# An antibody Fv against excinuclease ABC subunit B from Loktanella

The starting design was a 225-residue antibody Fv, set against *Loktanella* excinuclease ABC subunit B, or possibly one domain of it.

Target sequence: MRVLAAILLTCAAQPAAAWTFTPDPICKMIQPTETGSITVTYDPATGEYAMMLTRVTDNWVPSDRLTMAFLGARPFQISTDRHVLSDNDTRLTVTDTGFGNVLDGLQFNDVAQVRSGDQTMTIHLAGAAAAVAAFRNCPAPQLS

Starting design: VH: QVQLQESGPGLVKPSETLSLTCTVSGYSITSGHSWNWIRQPFGKGLEWMGYIYSNGRTNFNPSLKNRVTISRDTSKNQFSLKLSSVTAADTAVYYCARMRDDVAIDYWGQGTTVTVSS VL: DIQMTQSPSSLSASVGDRVTITCRASQDISYALNWYQQKPGKAPKLLIYYTIMLQSGVPSRFSGSGSGTDYTFTISSLQPEDIATYFCQQTEDTPYTFGGGTKLEIK

Backbone model:
Amino acid sequence: MRVLAAILLTCAAQPAAAWTFTPDPICKMIQPTETGSITVTYDPATGEYAMMLTRVTDNWVPSDRLTMAFLGARPFQISTDRHVLSDNDTRLTVTDTGFGNVLDGLQFNDVAQVRSGDQTMTIHLAGAAAAVAAFRNCPAPQLS
Amino acid sequence: QVQLQESGPGLVKPSETLSLTCTVSGYSITSGHSWNWIRQPFGKGLEWMGYIYSNGRTNFNPSLKNRVTISRDTSKNQFSLKLSSVTAADTAVYYCARMRDDVAIDYWGQGTTVTVSS
Amino acid sequence: DIQMTQSPSSLSASVGDRVTITCRASQDISYALNWYQQKPGKAPKLLIYYTIMLQSGVPSRFSGSGSGTDYTFTISSLQPEDIATYFCQQTEDTPYTFGGGTKLEIK
């Protein structure tokens, strides 16, 4: 009985590297990466977008500039010096009131390559288009 | 500034073990990235031999798997290559190198020539 | 193992010429392709990583492009100091394999 249930639970959860979207408590999409994760949020109460890049095997080192390059059907680069570190330097956060370039980059490309100083993070964008579409429609028009 | 420097004997007899050490300055080998050995036979291309990750895990080129060991001494900020049972085919320039988050080699040592000769 | 086929193996060009070097991978490497320059008697130097990303301090005349299995390295206007051997490298999967190299000479 327990062995069957354990086997079924362990086998069912391997759609690798899928982007997920959740609408509550705020609009959020998240993707695991090989070195950590990317999370993008929108809080409709404040109108604020955030992108959080979390490392799991090490920490971010402070840097003067964050660059994010999108490669695929609509390639481009963005950069900023407004990124901040938190959670014992495991989390790198950028906030803004508009994320159109980030969302377009994630929606229409194959890979995002992040660089901060000597550190990089590779984000695979398979499945991101559907998550971004749901994210752009958030908050949901119906409260239930 | 990150610097890597190879050291070790330049001449090794056939069947013996080649042993090289890379001394790293300007970055701790336990803080991130992978720490690699790459060789280049004279006038030929580059061959990745293997790495030790910042967390101590290793990975070796399958073509060299049974002959290669990579280890480290974190107190000296050094990592080392041992290649057993060498032949003349192992004569090459040997480089130590840092690979940034398994994406690209951003720092190379200057290289050390090892000749396998009787 | 992912095999990297680099062409041409040697190339002569004049100062100011546009130079193009190609690498083909035996399977999809998903943009994980780097370009290195090696001058005689020196260690290789990283020029471009992840297909298009210019390493810090590298002149903008160097560029890269490609996707899937086919990748291209370009020097837009060849300079005398660009005499070297150029190597591609895939880093999608271990063993991290290099192309056979392209020796670039000035006419």

All structures and binding outcomes here are predictions, with no experimental measurement behind them. Binder residues carry the prefix H: or L: and are numbered sequentially along each chain; unprefixed residues belong to the target.

The Fv sat across several target strands and a loop. In CDR-H3, H:Arg98 formed a salt bridge with Asp118, H:Arg100 lay along Asp118, Gln119 and Thr120, and H:Asp101 bonded to Thr120 and Arg55. L:Tyr31, L:Tyr50, L:Ile52 and L:Met53 covered a largely nonpolar patch around Ala69, Leu71 and Val111, while L:Tyr49 and L:Gln55 hydrogen-bonded to Arg115. The starting design served as the running best until a trial surpassed it.

## Trial 1

With H:S31Y/R100D made, predicted recognition of the target deteriorated. H:Asp100 replaced a like-charge approach to Arg115 with a salt bridge, but gave up the arginine's contact with Asp118, Gln119 and Thr120. H:Asp101 also lost a hydrogen bond to Thr120. In CDR-H1, H:Tyr31 reached Val61, where the serine had only grazed Asp58. Better charge pairing apparently did not repay the lost contact.

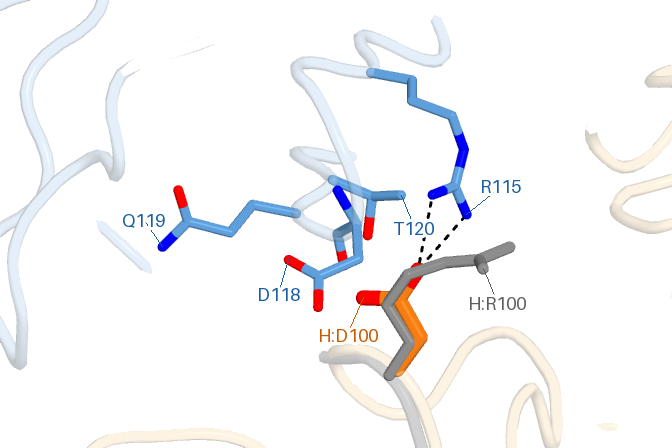
H:R100D is shown with Arg115, Asp118, Gln119 and Thr120, with the old side chain gray, the new one orange and target residues blue. Dashes in these pictures mark polar contacts in a single prediction; only those that persist from model to model count as bonds in the text.

## Trial 2

L:Y49F/T51Y greatly impaired predicted binding, and the Fv could no longer be placed reliably. Phenylalanine lacks the hydroxyl that let framework residue L:Tyr49 hydrogen-bond to Arg115. In CDR-L2, a bulky ring replaced L:Thr51, which had just brushed Leu71. Either the missing bond or crowding could have been responsible.

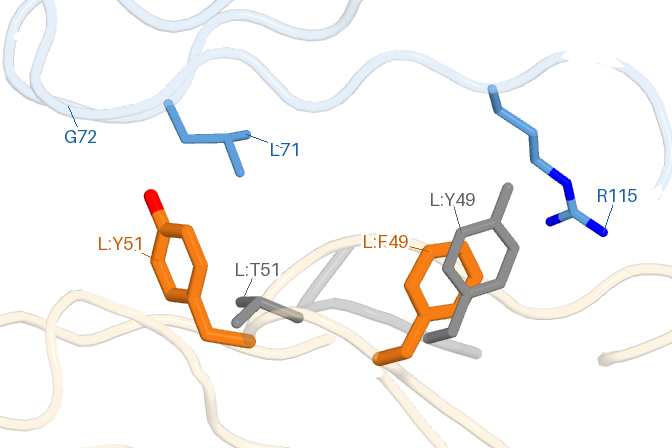
L:Y49F/T51Y is shown with Leu71, Gly72 and Arg115.

## Trial 3

Here H:H33N and L:Y50L were examined. Modelled binding was sharply diminished, and the binding mode became uncertain. L:Tyr50 had spread over Val111, Gln113 and Thr122, a span that the shorter leucine may not cover. H:His33 had only skimmed Asp118 and Gln119, so the tyrosine was the likelier loss, although neither edit was tested alone.

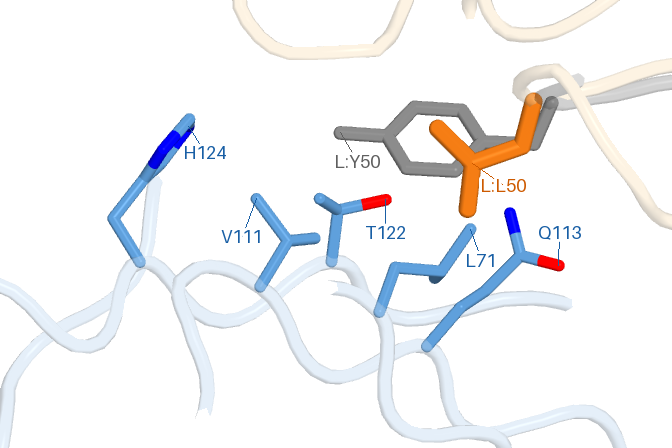
L:Y50L is shown with Leu71, Val111, Gln113, Thr122 and His124.

## Trial 4

H:Y107I with L:Y31K, when placed in the running best, seemed highly unfavorable to predicted binding, leaving no trustworthy pose. L:Tyr31 in CDR-L1 had rested against Leu71 and Val111 while hydrogen-bonding to Asp110. Lysine could in principle pair with Asp110, but offers no flat face to the nonpolar residues. H:Tyr107 had made only glancing contact with Asp118.

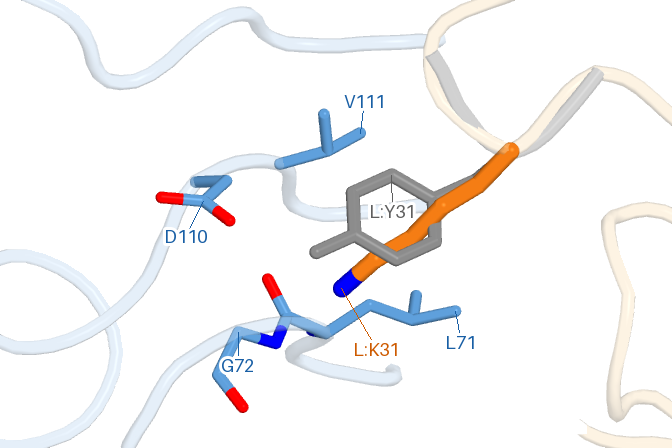
L:Y31K, laid onto the earlier design's pose, is shown with Leu71, Gly72, Asp110 and Val111.

## Trial 5

With H:S31Q/R100F present, the binder's predicted hold tightened, and this variant became the running best. H:Phe100 lay against Arg115 and Thr120. The ring removed the arginine's like-charge approach to Arg115 and offered the kind of surface that guanidinium groups favor, a plausible source of the gain. H:Gln31 made no lasting contact.

Elsewhere, H:His33 settled against Asp118, H:Val103 against Thr120 and L:Thr51 against Leu71. H:Asp101 lost its salt bridge to Arg55 but also moved clear of the like-charged Asp58.

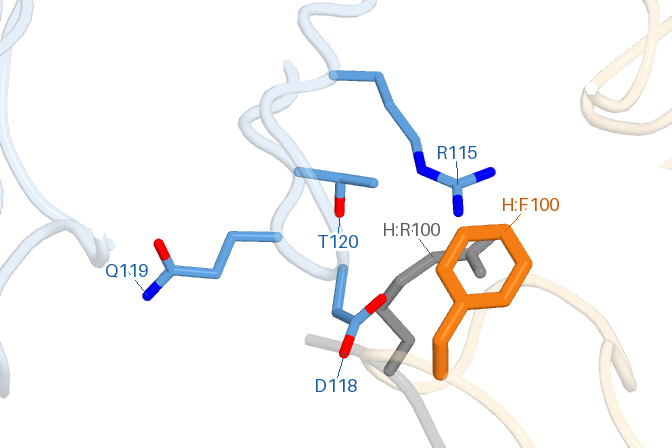
H:R100F is shown with Arg115, Asp118, Gln119 and Thr120.

## Trial 6

Once H:D106S and L:Y31L were made, predicted recognition deteriorated severely, and no dependable complex emerged. Leucine kept nonpolar character beside Leu71 and Val111 but could not reproduce the hydrogen bond from L:Tyr31 to Asp110. H:Asp106 had been only in passing contact with Arg115, though its replacement may have disturbed CDR-H3.

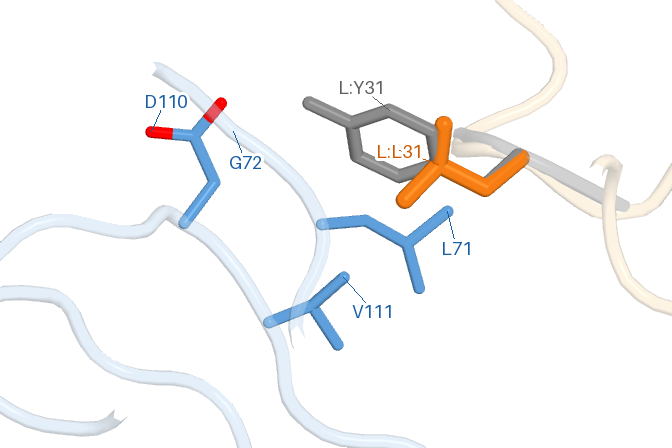
L:Y31L, laid onto the earlier design's pose, is shown with Leu71, Gly72, Asp110 and Val111.

## Trial 7

H:D101W/D106S badly impaired computed binding and left the Fv's position unresolved. H:Asp101 had hydrogen-bonded to both the side chain and backbone of Thr120. Tryptophan is far larger and cannot accept hydrogen bonds as a carboxylate does. Because H:D106S also appeared in trial 6, its share of the loss remained open.

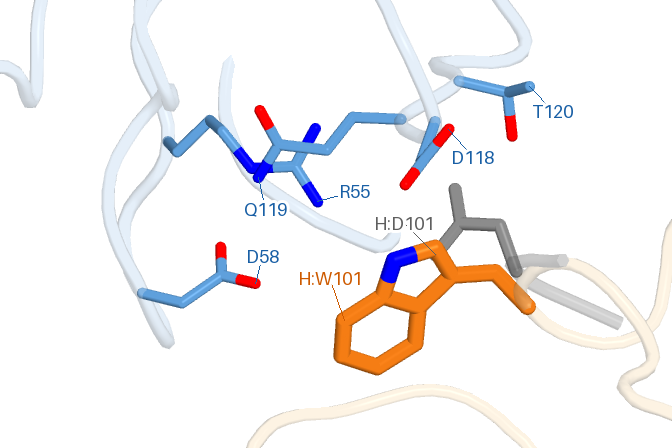
H:D101W, laid onto the earlier design's pose, is shown with Arg55, Asp58, Asp118, Gln119 and Thr120.

## Trial 8

This trial examined H:V103A and L:Y31G. Predicted binding was greatly diminished, with no reliable placement of the Fv. Alanine trimmed the side chain that had leaned on Thr120, and glycine removed everything L:Tyr31 had presented to Leu71, Asp110 and Val111. Both chains thus probably gave up contact surface.

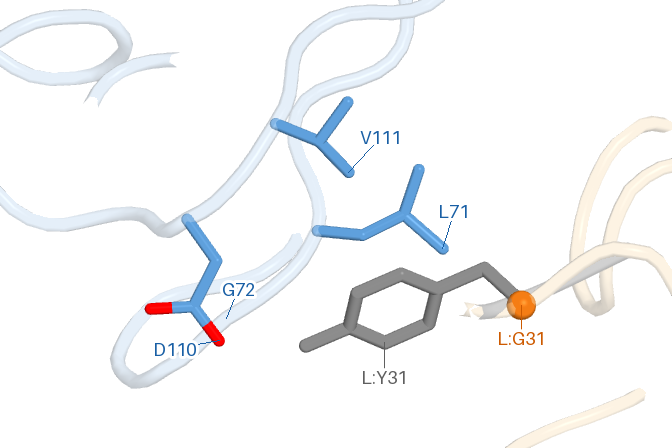
L:Y31G, laid onto the earlier design's pose, is shown with Leu71, Gly72, Asp110 and Val111.

## Trial 9

H:D101N with L:M53Y appeared very unfavorable to modelled binding, and the pose became doubtful. Asparagine retains the size of H:Asp101, but its neutral amide may accept hydrogen bonds from Thr120 less well. In CDR-L2, the flexible L:Met53 had fitted over Thr67, Ala69 and Gln113, where a rigid ring might not settle.

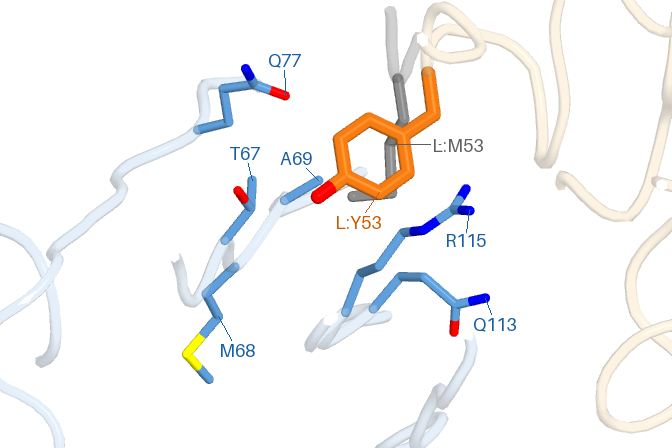
L:M53Y is shown with Thr67, Met68, Ala69, Gln77, Gln113 and Arg115.

## Trial 10

With H:Y27F/R98E present, the predicted hold stayed about the same, and the edits were not kept. H:Glu98 turned a salt bridge with Asp118 into a like-charge approach, while H:Phe27 grazed Asp118 just as the tyrosine had. Meanwhile H:Asp106 gained a salt bridge to Arg115 and L:Ile52 reached Phe76. These gains may have offset the charge reversal.

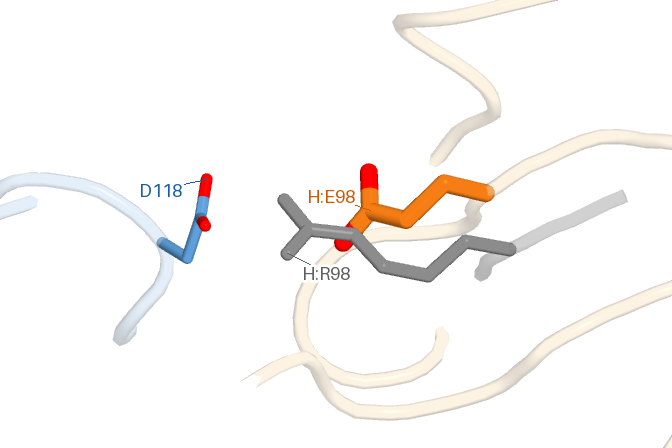
H:R98E is shown with Asp118.

## Trial 11

When H:Y27F/F100T was made, predicted recognition deteriorated. H:Thr100 only skimmed Asp118, Gln119 and Thr120, where the ring had rested on Arg115 and Thr120, and H:Phe27 drifted out of contact. H:His33 lost Asp118, H:Val103 lost Thr120 and L:Ile52 lost Ala69, although H:Asp101 returned to Arg55 and Asp58 and L:Tyr50 regained Thr122. Together with trial 1, this suggested that short polar side chains fill H:100 poorly.

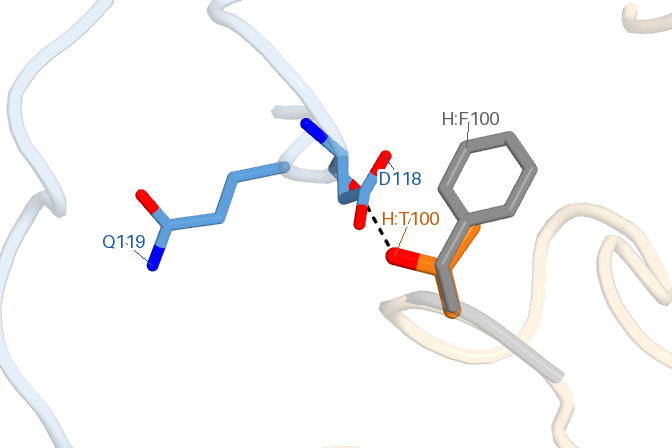
H:F100T is shown with Asp118 and Gln119, with the old binder laid onto the new pose.

## Trial 12

H:D101L/D106L heavily impaired predicted binding, and no credible arrangement of the complex remained. Leucine's side chain cannot make the hydrogen bonds that had tied H:Asp101 to Thr120. The other edit removed a charge at the fringe of Arg115, leaving CDR-H3 more hydrophobic against a polar stretch of the target.

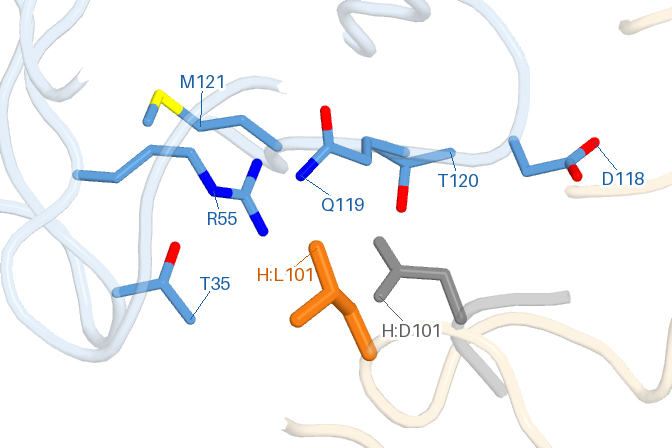
H:D101L is shown with Thr35, Arg55, Asp118, Gln119, Thr120 and Met121.

## Trial 13

Here H:H33G and L:Q55E were examined. Predicted binding was enhanced, and both were carried into the running best. In CDR-L2, L:Glu55 turned the glutamine's hydrogen bond to Arg115 into a salt bridge, adding complementary charge with little change of shape. H:Gly33 gave up the histidine's contact with Asp118, but H:Tyr27 now hydrogen-bonded to that residue, perhaps using the freed space. H:Asp106 also paired with Arg115, and L:Ile52 reached Phe76. The credit could not be divided between the edits.

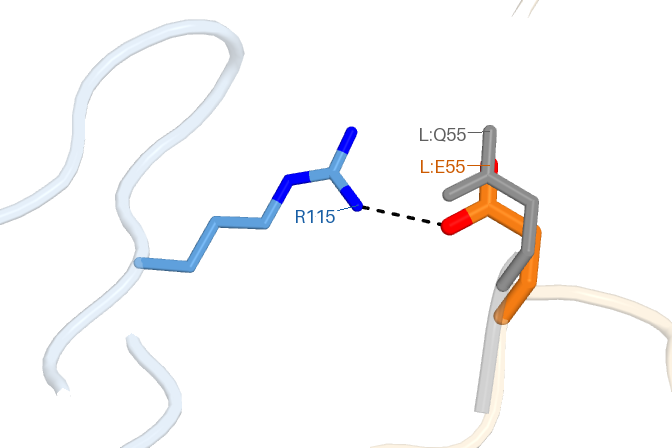
L:Q55E is shown with Arg115.

## Trial 14

Placed in the running best, H:D106W with L:Y31V seemed strongly unfavorable to computed binding, and the pose could not be trusted. Tryptophan removed the carboxylate of H:Asp106, which had paired with Arg115 while lying near the like-charged Asp118. Valine lacked both the reach of L:Tyr31 over Leu71 and Val111 and its hydroxyl for Asp110.

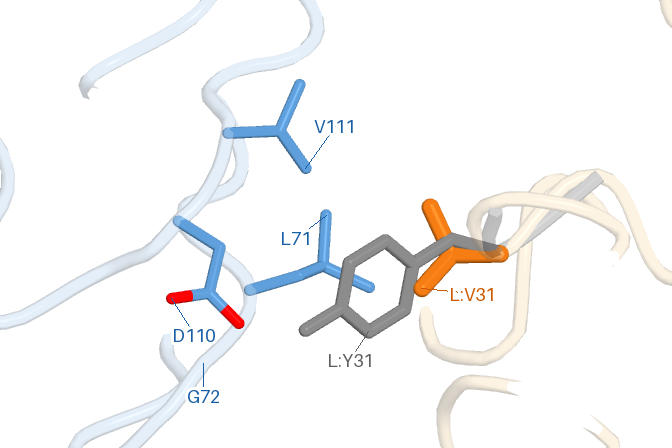
L:Y31V, laid onto the earlier design's pose, is shown with Leu71, Gly72, Asp110 and Val111.

## Trial 15

With H:Y53R/R98K present, the predicted hold tightened, and the variant became the running best. H:Lys98 kept the arginine's salt bridge to Asp118, while H:53 in CDR-H2 had no persistent target contact before or after. H:Asp106 lost its salt bridge to Arg115. The contacts did not explain the gain.

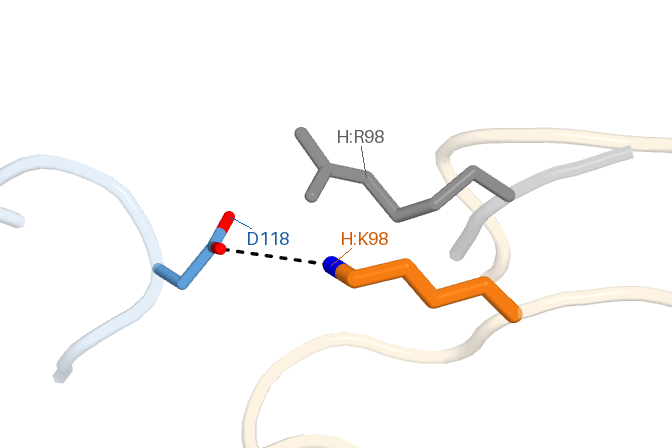
H:R98K is shown with Asp118.

## Trial 16

Once L:I52N/E92N was made, predicted recognition deteriorated. L:Ile52 had nestled among Ala69, Leu71 and Phe76. Asparagine kept only Leu71 and added a backbone hydrogen bond with Gln77, probably a poor exchange on so nonpolar a patch. L:92 in CDR-L3 stayed clear of the target in both forms.

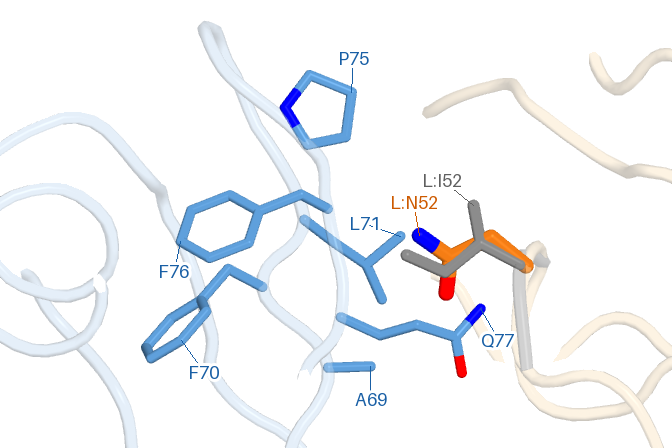
L:I52N is shown with Ala69, Phe70, Leu71, Pro75, Phe76 and Gln77.

## The final design

The best design overall came from trial 15 and carried H:S31Q/H33G/Y53R/R98K/R100F and L:Q55E. It was predicted to bind far better than the starting design, with a confidently modelled interface.

Final design: VH: QVQLQESGPGLVKPSETLSLTCTVSGYSITQGGSWNWIRQPFGKGLEWMGYIRSNGRTNFNPSLKNRVTISRDTSKNQFSLKLSSVTAADTAVYYCAKMFDDVAIDYWGQGTTVTVSS VL: DIQMTQSPSSLSASVGDRVTITCRASQDISYALNWYQQKPGKAPKLLIYYTIMLESGVPSRFSGSGSGTDYTFTISSLQPEDIATYFCQQTEDTPYTFGGGTKLEIK

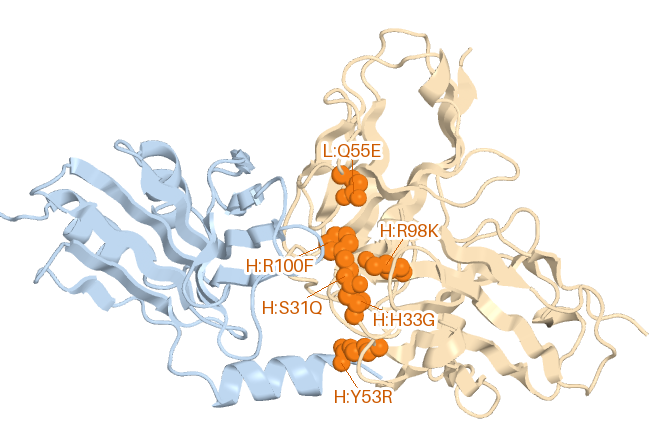
The final complex is shown with the target pale blue, the binder pale orange and the side chains that differ from the start as orange spheres.

## What the target wants from a binder

Around Arg115, the predictions favored an aromatic ring at H:100, a carboxylate at L:55 and a hydrogen-bonding tyrosine at L:49. At Thr120 they favored aspartate at H:101 as a hydrogen-bond acceptor, with valine at H:103 alongside. Asp118 was met by tyrosine at H:27 and lysine at H:98, although a variant with the opposite charge at H:98 was tolerated.

On the patch around Leu71, the predictions favored tyrosine at L:31, which served both the nonpolar residues and Asp110. They also favored keeping CDR-L2's tyrosine at L:50, small threonine at L:51, and nonpolar isoleucine and methionine at L:52 and L:53.

The changes to avoid were short polar residues at H:100, a polar residue at L:52, new rings at L:51 or L:53, and replacement of L:Tyr31, L:Tyr49, L:Tyr50, H:Asp101 or H:Asp106. Since every edit came with a partner, these preferences remained inferences. Overall, the predictions favored charge pairing that preserved close contact over a new polar bond made at its expense.